The target is a DUF982 domain-containing protein from Paracoccus litorisediminis.

Target sequence: MIEISWGKPLTLVVTESGDTQKISTIEQAKYWLRKRWPVVDDARQRALAAVESAMECMLPVQVARKAFENAAQSAGFRTADLA

Starting antibody Fv, with each chain numbered sequentially: VH: EVQLVESGGGLVKPGGSLKLSCAASGFSVSSYYISWVRQTPEKRLEWVAMISVNGGRTYYPDSVKGRFTISRDNAKNTLYLQMSSLRSEDTAMYYCARVKYLNAFAYWGQGTLVTVSS VL: DIQMTQSPASQSASLGESVTITCLASQTIDEDLAWYQQKPGKSPQLLIYAADELEDGVPSRFSGSGSGTKFSFKISSLQAEDFVSYYCQQTRNISNTFGGGTKLEIK

Predicted starting complex, target first:
């Protein structure tokens, strides 16, 4: 199964020391939302639903990317790519 | 190293007020979801307040809503729980706890005891 | 409110045995469940989050499973330090709730 790229990677700052993680595919986004997300809030739930819908080809990838960006902001992530 | 140290517990009469503090080190209190969780004499664990990142939405269960207020002071790297209209069922050990992943509390303080008694 | 029903409330077992503790959620919480250990006089310690993800530093004899409404926590090959209390927590929402706890006692 081929992972679905969503264009330019989103870069998240994932530690206090400034370590980063690049998120390049819908499958990577799903993993982070499901297993490594700081909080379960409404924005995270909407992003997970959007990512899953995009994986089923029921939603444009860029809509899922926007939902993921909103969830990252709500969870407190900092990144140059979210501005 | 992440540390959380609670203080401000004590004996208070029903209807009274008390303000708890949680001094944090090893992380910035503005960067994480942080919560107050209490443990009753019957050993039940109950979540009682949470504050989100940065300018902080606050969340409470119905049992304490309107009586408890969570807040933080970023300059002191400290969280607070302002409790008012205290009842005997609020008697508990109060813990400050920080979320790591998915609303699970990976870091806890040692707790501070609140006793509400006539 | 999502209620968590944890069973049993207490359990006796011998060193080297395995035990299983169960939590039932009043509605589906997918995999959003955590397990905690609490030693007497200490604060709770996270063992498992997301139903089956071991927290860093937790021995592999601890495991979790389940999804939806029924969840299990297993300790394989019980050691002396394991005879303490355990709690589940639903983490589906910011408004989280704990099970009633299970005290594990040495036979």
């Amino acid at each position: 199964m081929i992972e679905i790229s969503w264009g330019k990677p989103l870069t998240l700052v994932v530690t206090e020391s400034g370590d980063t993680q690049k998120i390049s595919t819908i499958e990577q986004a799903k993993y982070w939302l499901r297993k490594r997300w700081p909080v379960v809030d409404d924005a995270r739930q909407r992003a997970l639903a959007a990512v899953e819908s995009a994986m089923e080809c029921m939603l444009p990838v860029q809509v899922a990317r926007k939902a993921f960006e909103n969830a990252a902001q709500s969870a407190g992530f900092r990144t140059a790519d979210l501005a | 190293e992440v540390q959380l140290v609670e203080s401000g517990g004590g004996l208070v009469k029903p209807g009274g007020s008390l303000k708890l503090s949680c001094a944090a080190s090893g992380f910035s209190v503005s960067s994480y979801y942080i919560s107050w969780v209490r443990q009753t004499p019957e050993k039940r664990l109950e979540w009682v307040a949470m504050i989100s990142v940065n300018g902080g939405r606050t969340y409470y269960p119905d049992s304490v809503k309107g009586r408890f207020t969570i807040s933080r002071d970023n300059a002191k790297n400290t969280l607070y729980l302002q409790m008012s209209s205290l009842r005997s069922e609020d008697t508990a050990m109060y813990y400050c706890a920080r979320v790591k992943y998915l609303n699970a509390f990976a870091y806890w303080g040692q707790g501070t005891l609140v006793t509400v008694s006539s | 409110d999502i209620q968590m029903t944890q069973s049993p409330a207490s359990q006796s077992a011998s060193l080297g045995e395995s035990v299983t503790i169960t939590c039932l959620a009043s509605q589906t919480i997918d995999e959003d469940l955590a397990w905690y250990q609490q030693k007497p006089g200490k604060s709770p310690q996270l063992l498992i989050y997301a139903a089956d993800e071991l927290e860093d530093g937790v021995p592999s004899r601890f495991s979790g499973s389940g999804s939806g409404t029924k969840f299990s926590f297993k300790i394989s090959s019980l050691q002396a330090e394991d005879f303490v209390s355990y709690y589940c927590q639903q983490t589906r929402n910011i408004s989280n709730t704990f099970g009633g706890g299970t005290k594990l006692e040495i036979k």

All structures and effects on binding described here are predicted by computation, and none is measured.

The first mutant carries heavy Y33W in CDR-H1, where the tyrosine rests against target V39. It outperforms the starting design in silico by a wide margin. The tryptophan keeps the V39 contact, reaches target A75 and hydrogen-bonds to its backbone, while heavy N54, R57 and N103 gain hydrogen bonds to the target backbone. The larger ring probably bridges the V39 loop and the A75 helix better than tyrosine can. The change is carried forward.

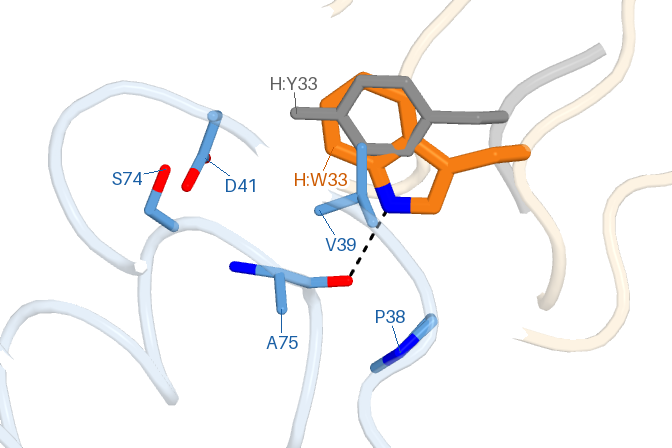
Heavy Y33W near target V39, S74 and A75, with the old side chain gray, the new one orange and target residues blue. Here and below, any dashes link polar atoms that lie close in one sampled model; the text follows the consensus of the predictions, so the two can differ.

Heavy N54R replaces a CDR-H2 asparagine that hydrogen-bonds to the backbone of target Q73. The change is predicted to be harmless but no improvement, and is not kept. The arginine bonds to the backbone of target G76 instead and lies along R78, where repulsion between like charges may cancel the benefit of added contact.

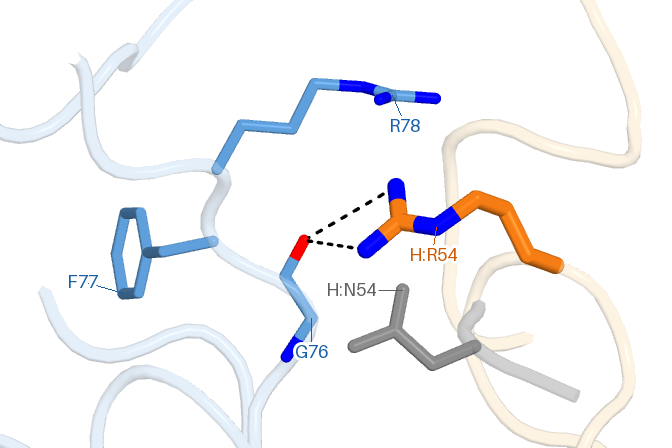
Heavy N54R beside target G76, F77 and R78, with the old binder overlaid on the new pose.

In CDR-H1, heavy F27R alters a phenylalanine that only grazes target E16. This mutant underperforms the best design so far in silico. The arginine forms a salt bridge with E16, and heavy R57 gains one with target D41, but heavy N54 loses its hydrogen bond and heavy L102 its contact with target K35. Phenylalanine here commonly supports the fold of CDR-H1, which may matter more than a new charge pair.

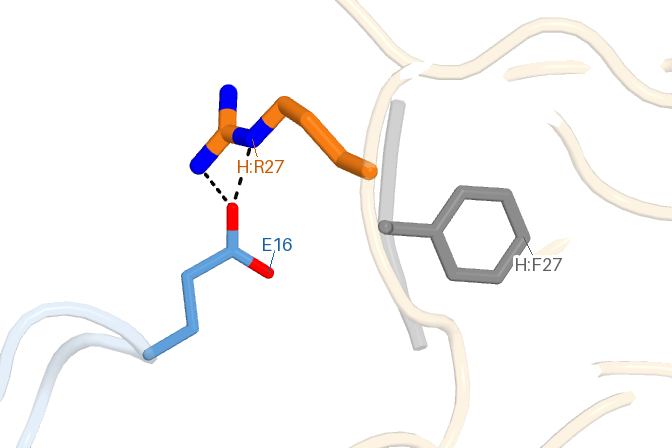
Heavy F27R and target E16.

Heavy Y32, also in marginal contact with target E16, is shortened by Y32S. The predicted effect is harmful. Serine makes no stable target contact, and although heavy S31 gains a hydrogen bond to E16, the backbone of heavy S28 loses its own. The tyrosine ring may help hold the loop in position.

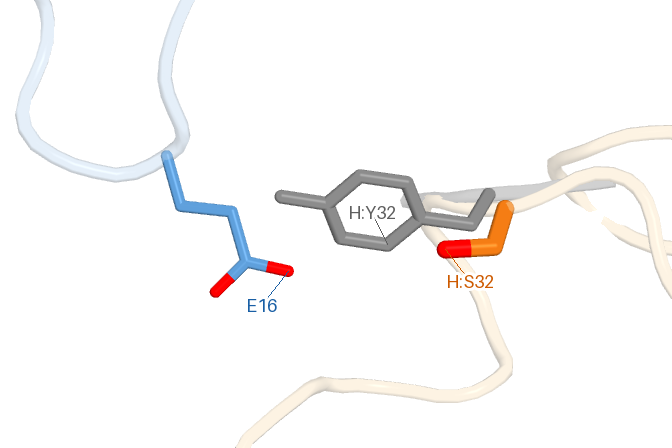
Heavy Y32S and target E16.

Heavy F27L puts an aliphatic side chain in place of the ring at the fringe of target E16. In silico, it underperforms the best design so far. Leucine stays just as peripheral, and heavy Y32 gains a hydrogen bond to E16, so the contacts do not explain the loss. Taken with F27R, it suggests that the loop's internal packing prefers phenylalanine.

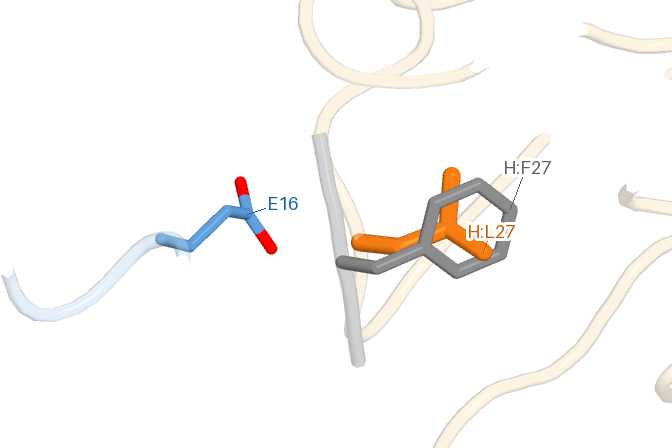
Heavy F27L near target E16.

Heavy V53I enlarges a CDR-H2 valine that sits against target G76. The change is predicted to be harmful. Isoleucine meets the same glycine, so the contacts offer no explanation, though there may be little spare room so close to the target backbone.

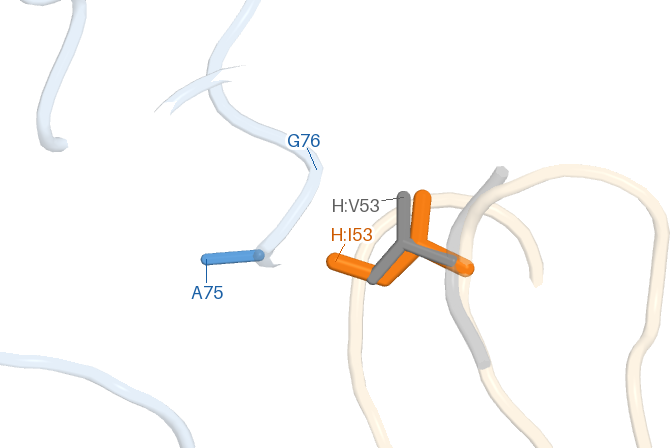
Heavy V53I beside target A75 and G76.

The next mutant combines heavy S31R, light Y49Q and light D52W. Heavy S31 in CDR-H1 touches target E16, light Y49 in the framework hydrogen-bonds to target R36, and light D52 in CDR-L2 forms a salt bridge with target K35. The combination greatly underperforms the best design so far in silico. Heavy R31 pairs with E16 but approaches the positive target R78, and the new light-chain residues only brush the target. Light E31 and E53 gain salt bridges to K35 and R36, respectively. Repulsion and the loss of the original polar contacts are both plausible causes, but cannot be separated.

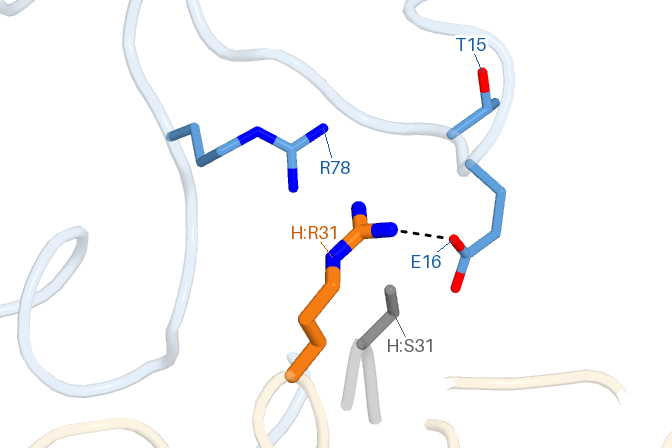
Heavy S31R among target T15, E16 and R78.

Heavy Y32R places a positive charge where the tyrosine skims target E16. Harm is the predicted result. A salt bridge to E16 does form, but heavy S28 and N54 lose their hydrogen bonds, and that of heavy W33 moves from the backbone of target A75 to S74. As with serine, removing the ring seems to unsettle neighboring contacts.

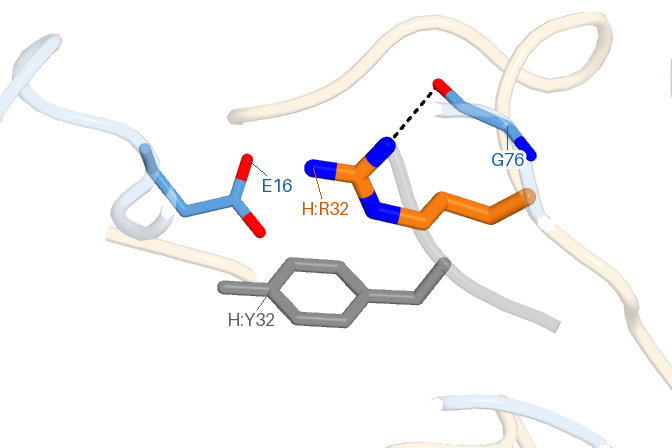
Heavy Y32R with target E16 and G76.

Heavy S28T adds a methyl group to a CDR-H1 residue whose backbone hydrogen-bonds to target E16. The mutant matches the best design so far in silico and is set aside. Threonine retains that bond, and both its side chain and heavy Y32 now bond to E16. Such bonds may gain little over those the same groups make with water.

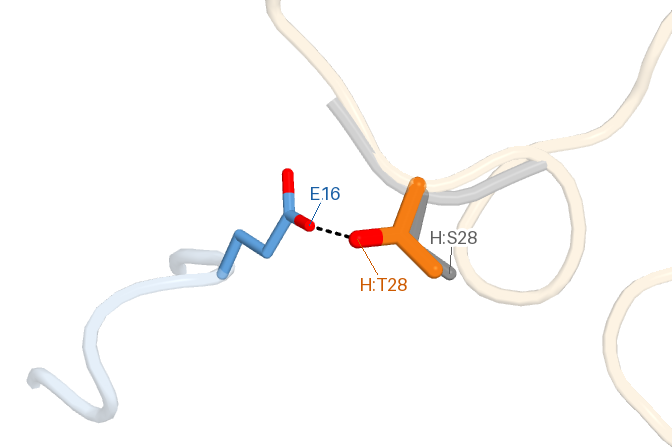
Heavy S28T next to target E16.

In CDR-H3, heavy K100Q neutralizes a lysine that has only slight contact with target W37 and P38. This change is predicted to be very harmful. Glutamine remains at the edge of P38, but heavy W33 shifts from target A75 toward S74 and D41, and heavy S28 loses its bond to target E16. The lysine may therefore act indirectly, organizing the heavy-chain loops.

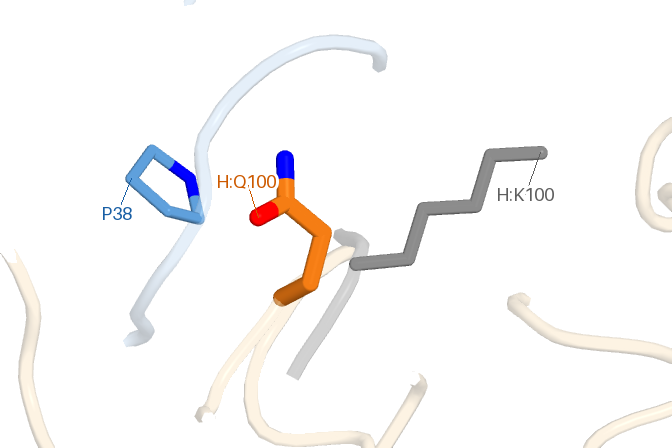
Heavy K100Q and target P38.

Heavy S31E, N54R and V99I are then tried together. The serine contacts target E16, the asparagine bonds to the backbone of target Q73, and the CDR-H3 valine scarcely reaches target P38. The mutant outperforms the best design so far in silico, and all three changes are carried forward. Heavy E31 forms a salt bridge with target R78, heavy R54 bonds to the backbone of target G76, and heavy I99 remains marginal. Heavy S28 and Y32 also gain hydrogen bonds to E16. N54R was neutral alone, and the glutamate may offset its repulsion from R78, but no single change can be credited.

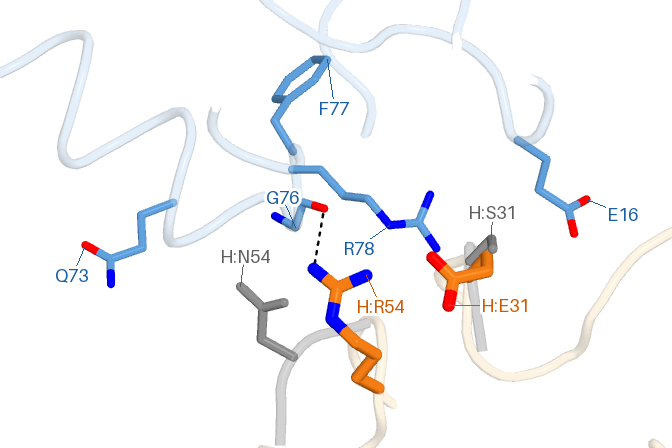
Heavy N54R and S31E with target E16, Q73, G76 and R78.

Another mutant joins heavy F27L and I99M with light E31D. The old heavy residues lightly touch target E16 and P38, respectively, while the CDR-L1 glutamate pairs with target R34. Together the changes are predicted to be harmful relative to the best design so far. Methionine reaches target V39 and aspartate pairs with both R34 and K35, but leucine drifts from E16, and heavy L102 and N103 lose their backbone bonds to P38. That loss may contribute, as may F27L, which was unfavorable alone.

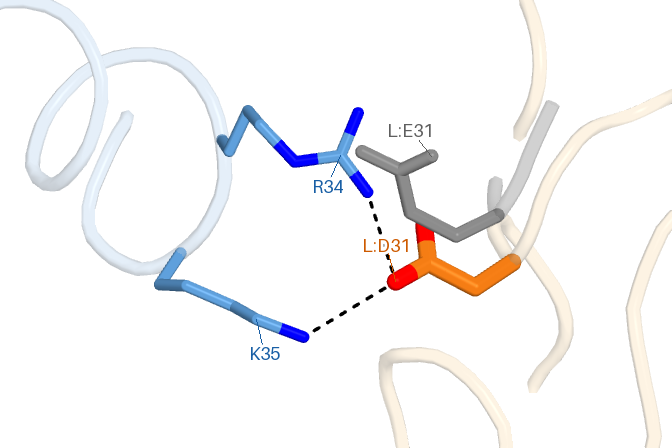
Light E31D facing target R34 and K35.

Heavy Y101F removes the hydroxyl from a CDR-H3 ring lying against target R36. Predicted to be harmless but without benefit, it is not retained. Phenylalanine makes the same contact, suggesting that the ring does the work here.

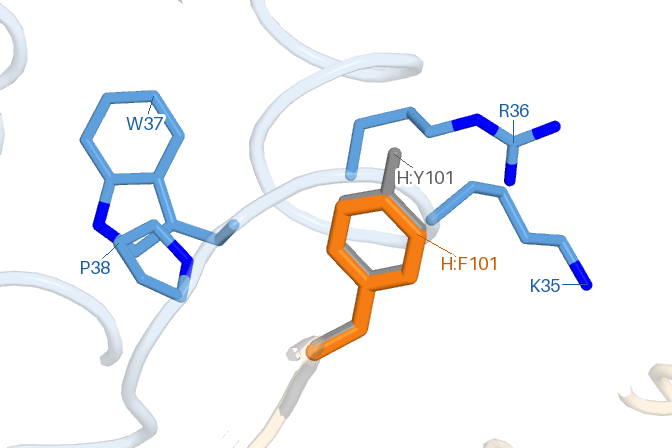
Heavy Y101F alongside target K35, R36, W37 and P38.

Heavy S28K, heavy R54L and light A50E come as a set. The serine hydrogen-bonds to target E16, the arginine bonds to the backbone of target G76, and the CDR-L2 alanine sits just within reach of target R34 and K35. In silico, this mutant severely underperforms the best design so far. It cannot be placed reliably on the target, so its contacts are unknown. Lost hydrogen bonds or crowding at light position 50 are only possibilities.

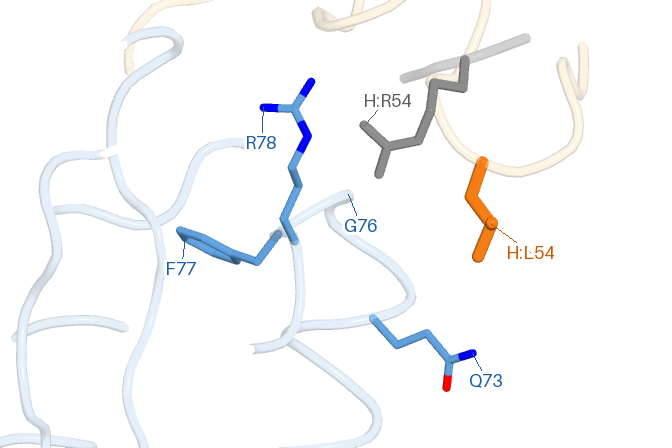
Heavy R54L near target Q73, G76 and R78, with the mutant overlaid on the earlier design's pose.

Light D32L replaces a CDR-L1 aspartate that forms a salt bridge with target R44. The change is predicted to be helpful and is kept. Leucine gives up the bridge and settles against target V40. Elsewhere, heavy R54 now lies against target R78, heavy I99 against target P38 and light R92 against target Q45. A nonpolar side chain probably suits the surface beside V40 better than a carboxylate, which is costly to shield from water.

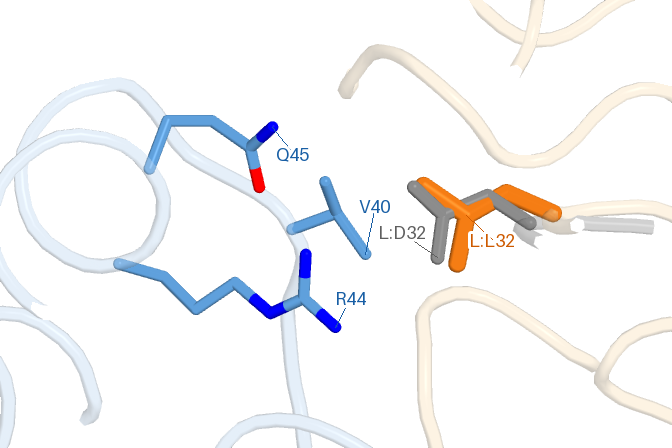
Light D32L with target V40, R44 and Q45.

The overall best design carries heavy S31E, Y33W, N54R and V99I with light D32L. It far outperforms the starting design in silico, and its interface is confidently predicted.

Final sequence: VH: EVQLVESGGGLVKPGGSLKLSCAASGFSVSEYWISWVRQTPEKRLEWVAMISVRGGRTYYPDSVKGRFTISRDNAKNTLYLQMSSLRSEDTAMYYCARIKYLNAFAYWGQGTLVTVSS VL: DIQMTQSPASQSASLGESVTITCLASQTIDELLAWYQQKPGKSPQLLIYAADELEDGVPSRFSGSGSGTKFSFKISSLQAEDFVSYYCQQTRNISNTFGGGTKLEIK

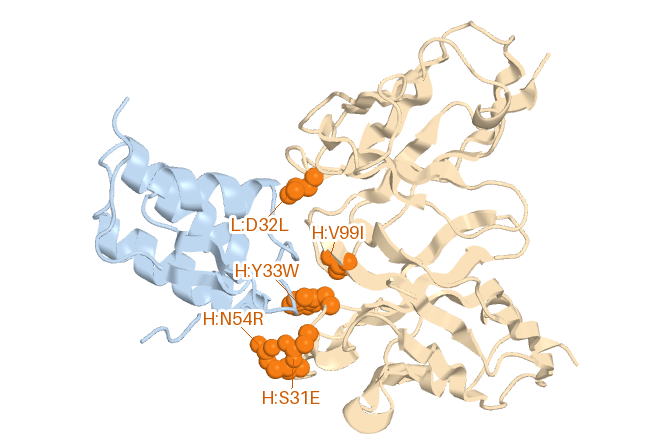
The final complex, with the target pale blue, the binder pale orange and side chains that differ from the start as orange spheres.

The predictions favor a binder that covers target R34 to V40 and extends to S74 to R78. In CDR-H3, heavy L102 and N103 supply packing and backbone hydrogen bonds, while either tyrosine or phenylalanine at heavy 101 covers target R36. The clearest gains come from tryptophan at heavy 33, spanning target V39 and A75, and leucine at light 32, beside target V40. Around this center, acidic light E31 and E53 meet target R34 and K35, light Y49 bonds to target R36, and serine or threonine at heavy 28 bonds to target E16. Glutamate at heavy 31, facing target R78, is favored in combination with heavy R54 and I99.

The predictions disfavor enlarging heavy V53 to isoleucine or replacing heavy F27, Y32 or K100, which seem to matter beyond their direct target contacts. They also argue against trading those aromatic rings for salt bridges to target E16, since an added charge pair appears not to repay the disturbance to the surrounding interface.